# Designing a minibinder for a Roseovarius tail assembly chaperone

The target is a tail assembly chaperone from a Roseovarius species.

Target sequence: MDFDTITANVADQEKGQWFDLLDPVHGEPTGIRFNVAGPDSATQRKAELRLADELAEIADIDGRVTAEQREKARIAALAACVLDWEIEQDGAAIPFNTANVIRVLRAAKWIETQVDGFASHRRPLA

Starting binder: MARKLTEEERERVERAFAELGKPPIKGAYAQNEDFAQLLDSDGNFWIFDFESDEPYEMPPYFLRPV

The two are predicted to dock like this:
Amino acid sequence: MDFDTITANVADQEKGQWFDLLDPVHGEPTGIRFNVAGPDSATQRKAELRLADELAEIADIDGRVTAEQREKARIAALAACVLDWEIEQDGAAIPFNTANVIRVLRAAKWIETQVDGFASHRRPLA
Amino acid sequence: MARKLTEEERERVERAFAELGKPPIKGAYAQNEDFAQLLDSDGNFWIFDFESDEPYEMPPYFLRPV
């Protein structure tokens, strides 16, 4: 395998990959779309490092965090891997920003599950 | 944009799930040329890799400690 194949794949992961969010009842496209950085992207690496730092910062004297604290930190890290989206409320685009991405990921488990699954899936090398 | 599976792709998915004893699929869309995203009849989401014909249940946890 040529090294340029590796660097091209990483660059593609950094640009992200669009997917269509499927509804949890019929598995049909909802019209909502996310662009998510891949597992080998600098974006995910940075999110991973920031998550580790945040957990260390909020830990108690014994080095422990609550399940709620860990979930909140994990969702924020996942939100950092969302690069763009197409989502509407009342016929208008929801502005793309960190607070709104977190709000959407927390809105329903089936949204979080699909974004998480897509963010975690390693694409084949060409 | 997600697209419906071809008949051949659907047969591959159904065969893989039957061989593994997994619930029947009730929703399936190709998200790109590399994989499909599936919903089974129990409400679980999956990724189906077109290269290997292997299904992977979507993980519930991003950046989990090992």

All structures and binding outcomes here are computed predictions, and none has been tested by experiment.

## The binder's third strand and terminal loops

The first variant is M1R/F45Q/I47Q. Binder M1 rests against target R33, F45 against target P24 and Q114, and I47 against target H121. Of the two designs, the starting one is predicted to bind far better. The arginine forms a salt bridge with target E86, and the glutamines hydrogen-bond to the backbone of target T113 and R122. These polar bonds probably repay little of the lost hydrophobic packing, though no change is tested alone.

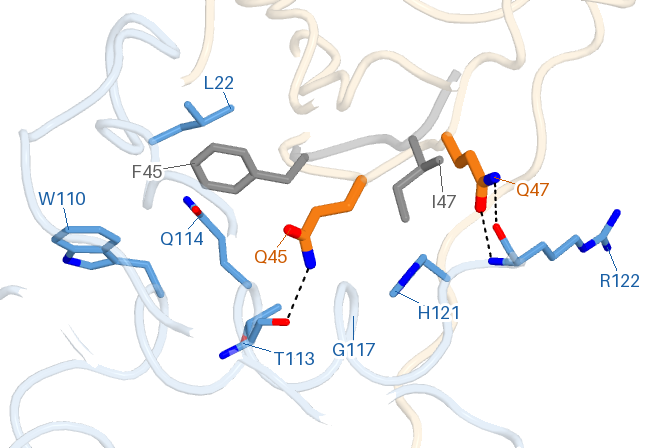
F45Q and I47Q near target T113, Q114, H121 and R122, with old side chains gray, new ones orange and target residues blue. In every panel, a dashed line is a polar contact in that particular model; a bond that most other predictions lack is treated as absent in the text.

In A2N/P60Y, the original A2 packs against target D20 and bonds to it through its backbone, while P60 grazes target R74 and D116. The pair produces weaker predicted binding. The asparagine still bonds to D20, and the tyrosine only brushes D116, so its bulk appears to buy nothing.

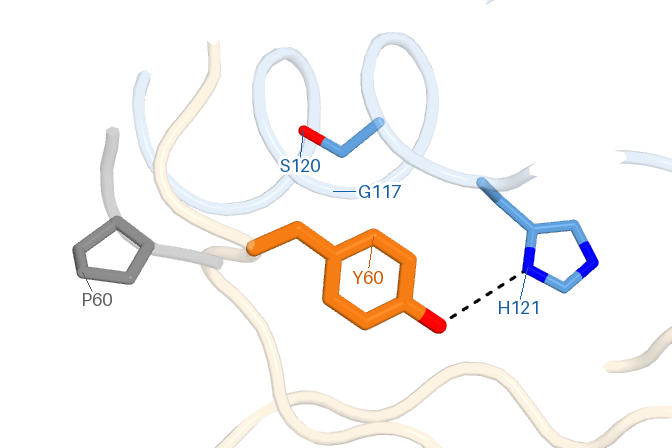
P60Y near target G117, S120 and H121, with the old binder laid onto the new pose.

F45E/F62Y alters two aromatic residues. F45 lies on target P24 and Q114, and F62 sits among target Q44, A77, L78, C81, D116 and A119. The computed verdict is far worse, and the binder has no reliable placement. A charge on a packing surface or a hydroxyl in a largely nonpolar pocket could each be responsible.

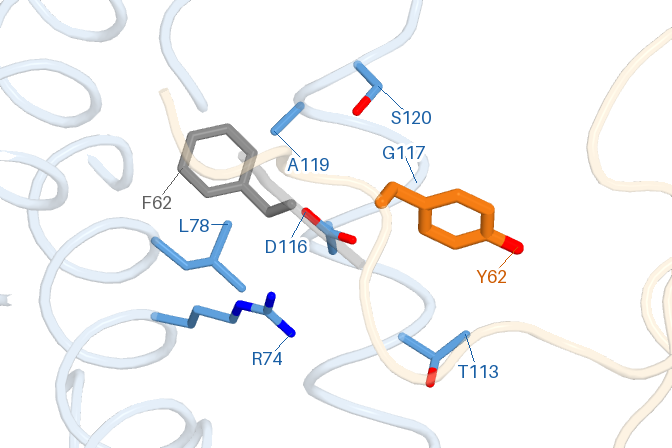
F62Y among target R74, L78, D116 and A119.

P60G removes the proline that skims target R74 and D116. Of the starting design and this variant, the variant is the better predicted binder and becomes the current lead. The glycine backbone hydrogen-bonds to D116, while binder P59 gains packing on target T113 and D116, and binder Y61 on target E48. Glycine's flexibility and free backbone NH probably let the loop settle against the helix.

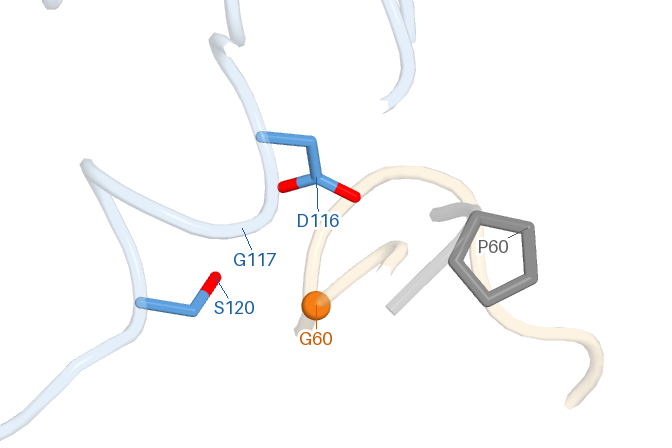
P60G beside target D116, G117 and S120, with the old binder superposed on the new pose.

## The binder's second strand

Next comes L39Y/R64S. L39 lies along the target loop from P24 to G27, and the backbone of R64 bonds to target R74. The result is much weaker predicted binding, with no dependable docked structure. Tyrosine may be too large for the space beside that loop, but the serine could also contribute.

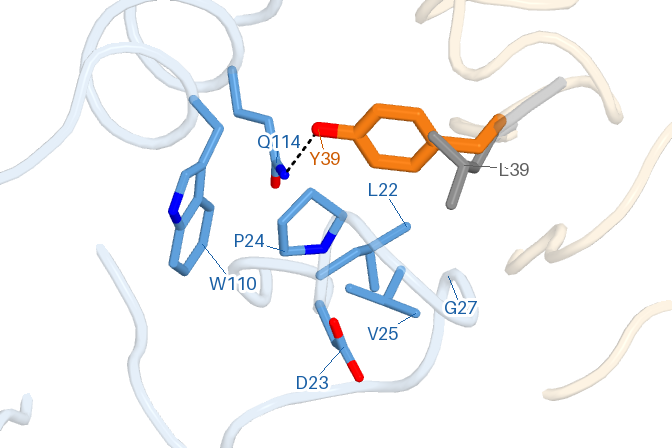
L39Y beside target D23, P24, V25 and G27.

In Q37I/P59T, the outgoing Q37 packs on target L22 and Q114 and hydrogen-bonds to the latter, while P59 contacts target T113 and D116. The prediction is essentially no difference, and the current lead stays. Isoleucine packs on target F19 and L22, threonine finds no stable partner, and binder G60 loses its bond to D116. Gains and losses may cancel.

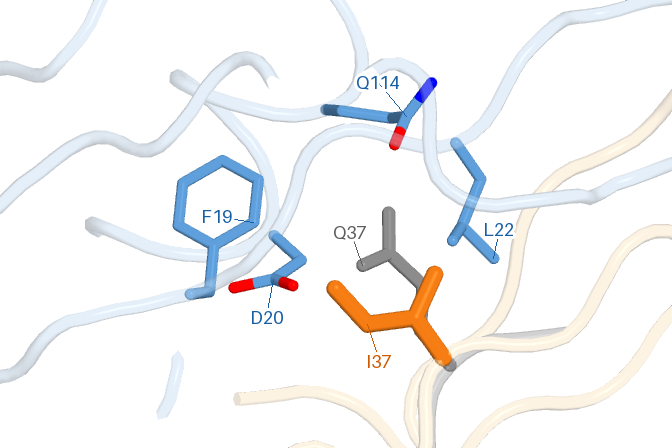
Q37I among target F19, D20, L22 and Q114.

G27A/F35Y changes binder G27, which hardly meets target H26 and G27, and binder F35, which rests on target F118 and H121. Predicted binding favors the variant over the current lead, and both changes are carried forward. Alanine packs against target G27. Tyrosine keeps the ring's contacts, adds target Q17, R123 and P124, and bonds to the backbone of target R122 and R123. Its polar tip plausibly suits this edge of the site, although the alanine may share the credit.

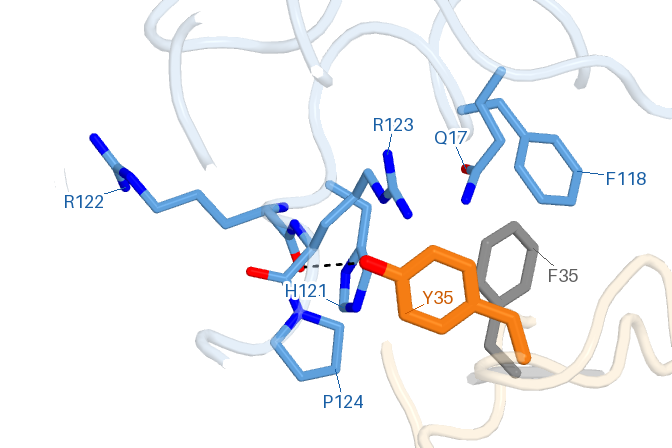
F35Y among target Q17, F118, H121, R122 and R123.

L39R replaces the leucine that now touches target H26 and G27. This single change greatly weakens predicted binding and leaves the binder's position uncertain. A long, charged side chain seems a poor match for a loop that accommodates compact, nonpolar leucine.

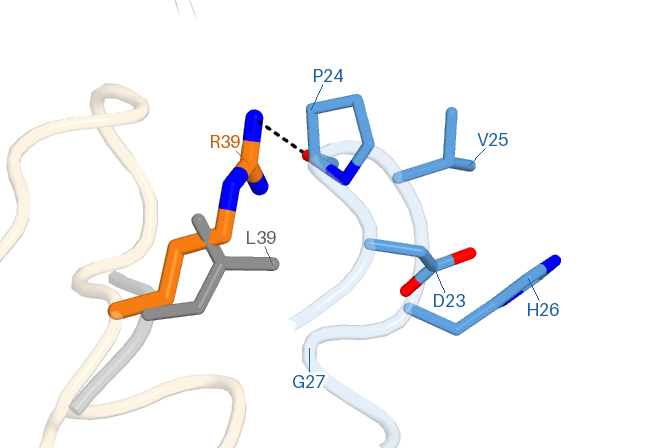
L39R beside the target loop from D23 to G27.

## Along the target's loop and helices

F45W/F62S alters F45, on target L22, P24 and Q114, and F62, in the pocket lined by target A77, L78 and C81. The modelled outcome is worse. Tryptophan extends its contacts to target D23 and G27, but serine holds nothing consistently, and binder Y35 loses its bonds to the target backbone. The vacated pocket is the likeliest cost.

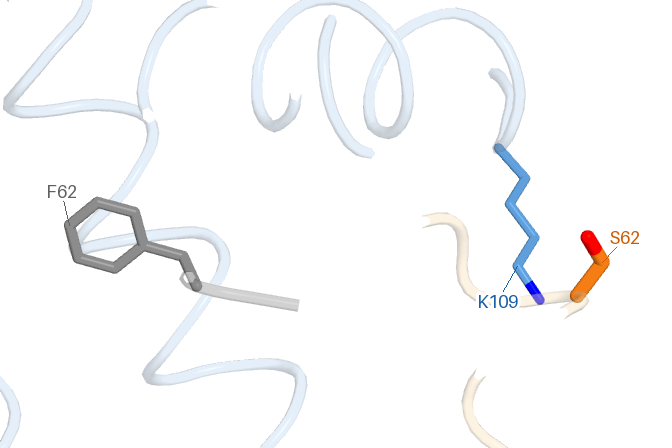
F62S with target K109, the old binder overlaid on the new pose.

In A27E/D49M, binder A27 starts against target G27, and D49 has only marginal contact with target H121 and P124. Of the two designs, the current lead is expected to bind better. Glutamate reaches target H26 but lies near target E28, where like charges may repel. Methionine packs on P124 as binder Y35 loses that contact, which suggests little net gain.

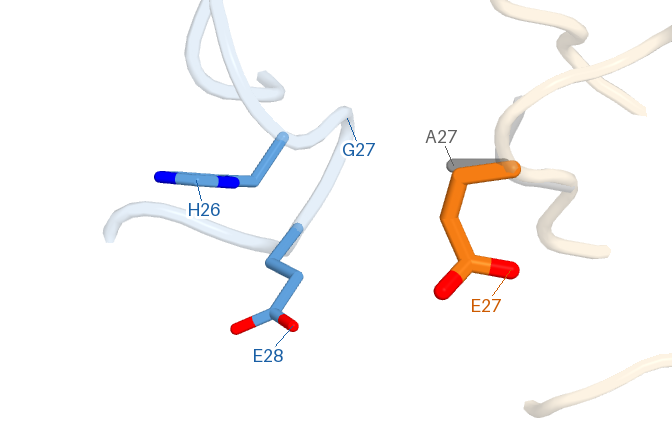
A27E near target H26, G27 and E28.

G60A/V66N changes the glycine whose backbone bonds to target D116 and a valine that just reaches target R74. Together they produce weaker predicted binding. Alanine loses the bond, binder P59 comes off D116, and binder Y35 again loses its hydrogen bonds to the target backbone. Asparagine merely grazes target R122. With proline and tyrosine also missing the D116 bond, position 60 seems to work best without a side chain.

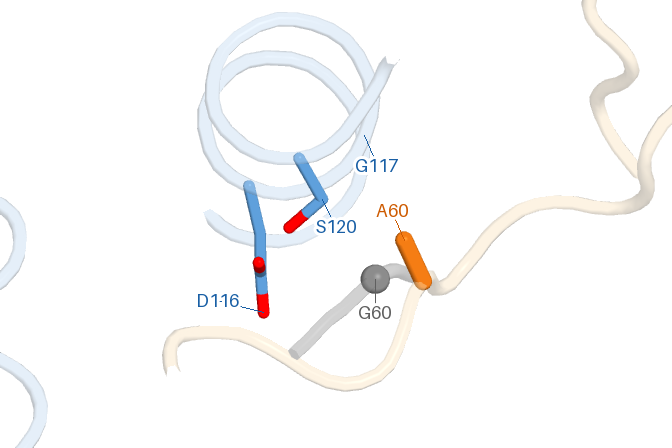
G60A beside target D116, G117 and S120.

M1R/I47L/L63M involves M1 on target R33, I47 on target F118 and H121, and L63, which now contacts target E112 and D116. The computed verdict is better, and all three changes enter the current lead. Arginine pairs with target E86 despite the nearby positive R33, leucine keeps isoleucine's partners, and methionine lies against target A47, E48 and L51. The salt bridge and the flexible methionine's fit may both help, but their shares cannot be separated. M1R also appeared in the first variant, so it does not guarantee a gain.

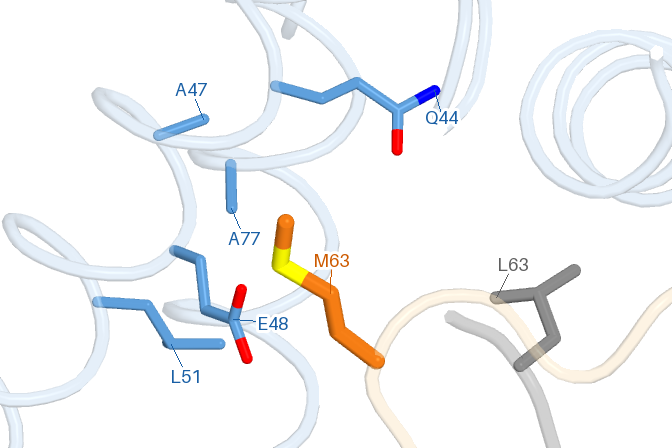
L63M near target A47, E48 and L51, with the old binder laid onto the new pose.

## The binder's first strand and the target's F118 patch

In K26M/Y35E/L39F, the original K26 bonds to the backbone of target V25. Y35 packs on target R122 and bonds to the backbone of target R123, and L39 touches target H26 and G27. The current lead is by far the better predicted binder. Methionine loses the V25 bond, and glutamate trades the ring's contacts for a hydrogen bond to target H121. Phenylalanine covers target P24 to G27, but binder F45 loses P24. The broader coverage apparently cannot offset the losses, and may itself crowd the site.

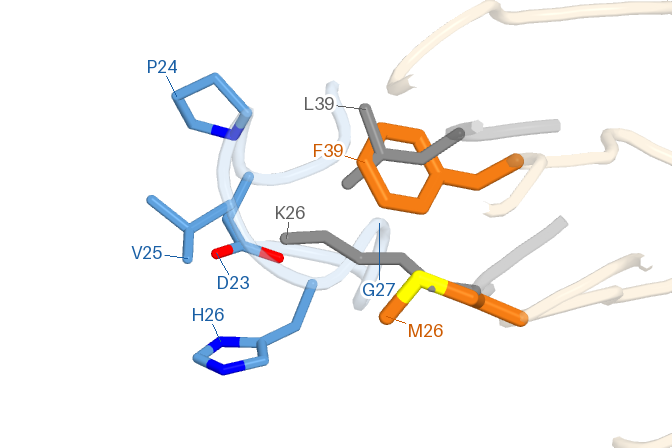
L39F and K26M along target P24, V25, H26 and G27.

Y29K/L47F/R64K replaces Y29, which bonds to target E28 and packs on it and target P29. It also changes L47, on target F118 and H121, and R64, which packs on target R74 and pairs with target E112. The combination weakens predicted binding. Binder K29 forms a salt bridge with E28 but leaves P29, F47 adds target G117, and K64 loses the E112 bridge. Keeping a positive charge at 64 does not preserve its contacts, though any of the three changes could be at fault.

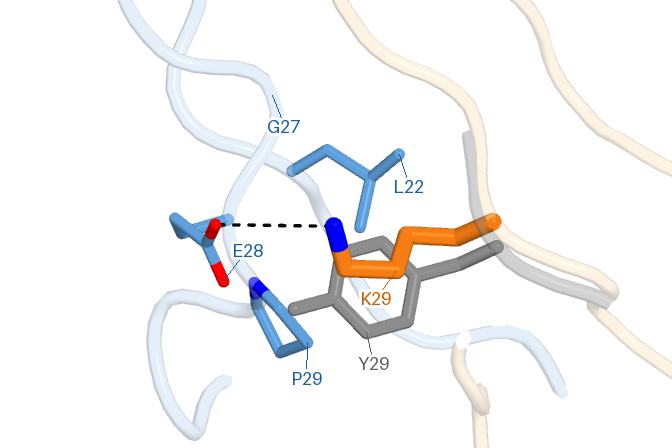
Y29K near target L22, E28 and P29.

Y29S alone removes the tyrosine that lies over target E28 and P29. The prediction is worse. Serine makes only glancing contact with target L22 and G27. As with lysine, the ring's packing disappears, suggesting that this spot rewards a broad surface as well as a polar group.

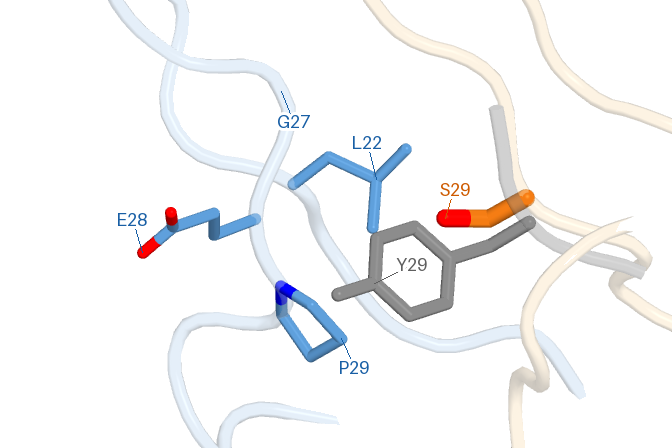
Y29S near target L22, G27, E28 and P29.

L47M exchanges the leucine on target F118 and H121 for another hydrophobic residue. Of the two designs, the current lead is predicted to bind far better. Methionine keeps both partners, so the local contacts do not explain so large a drop. Elsewhere, the salt bridge from binder D34 to target R123 disappears, as does the packing of binder N32 on target Q17 and binder P59 on target T113. The binder may have shifted slightly.

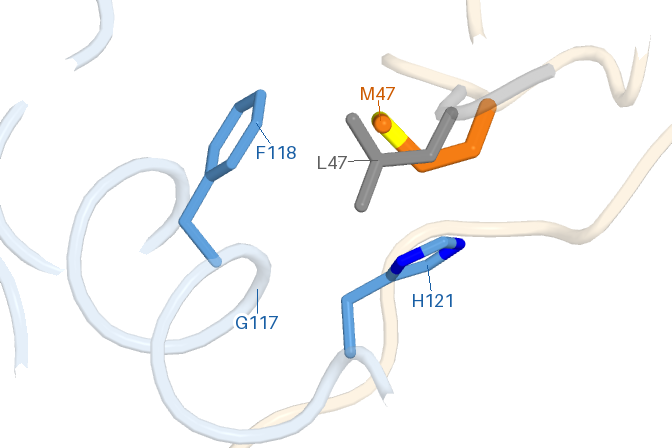
L47M against target G117, F118 and H121.

## What the target favors

The best design overall carries M1R/G27A/F35Y/I47L/P60G/L63M and is predicted to bind far better than the starting design, with a confidently modelled interface.

Final binder: RARKLTEEERERVERAFAELGKPPIKAAYAQNEDYAQLLDSDGNFWLFDFESDEPYEMPGYFMRPV

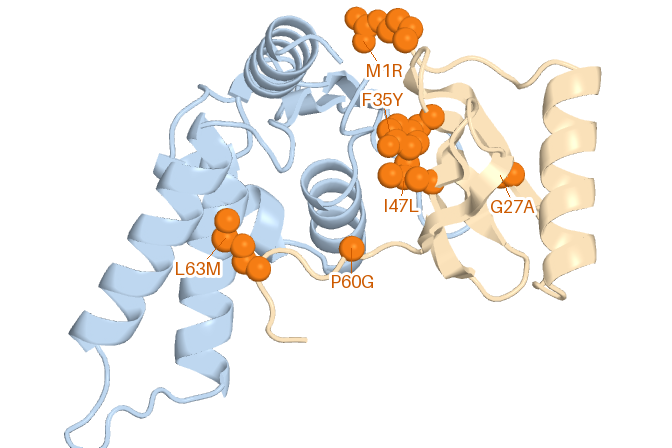
The final complex, with the target pale blue, the binder pale orange and the side chains that differ from the start as orange spheres.

The predictions favor a binder loop that lies close to target D116, with glycine at 60 allowing backbone hydrogen bonds. Beside it, phenylalanine at 62 fills the pocket at target A77, L78 and C81, and methionine at 63 covers target A47 and L51.

On the binder's strands, they favor leucine at 39 and phenylalanine at 45 against the target loop from L22 to G27, and a branched aliphatic residue at 47 over target F118 and H121. Tyrosines suit position 29, by target E28 and P29, and position 35, by target R122 and R123. Arginines at 1 and 64 supply salt bridges to target E86 and E112.

The clearest changes to avoid, each predicted to weaken binding alone, are arginine at 39, serine at 29 and methionine at 47. Combined changes also argue against a side chain at 60, an acid at 27, large aromatics at 39, and more polar replacements at 45 or 62.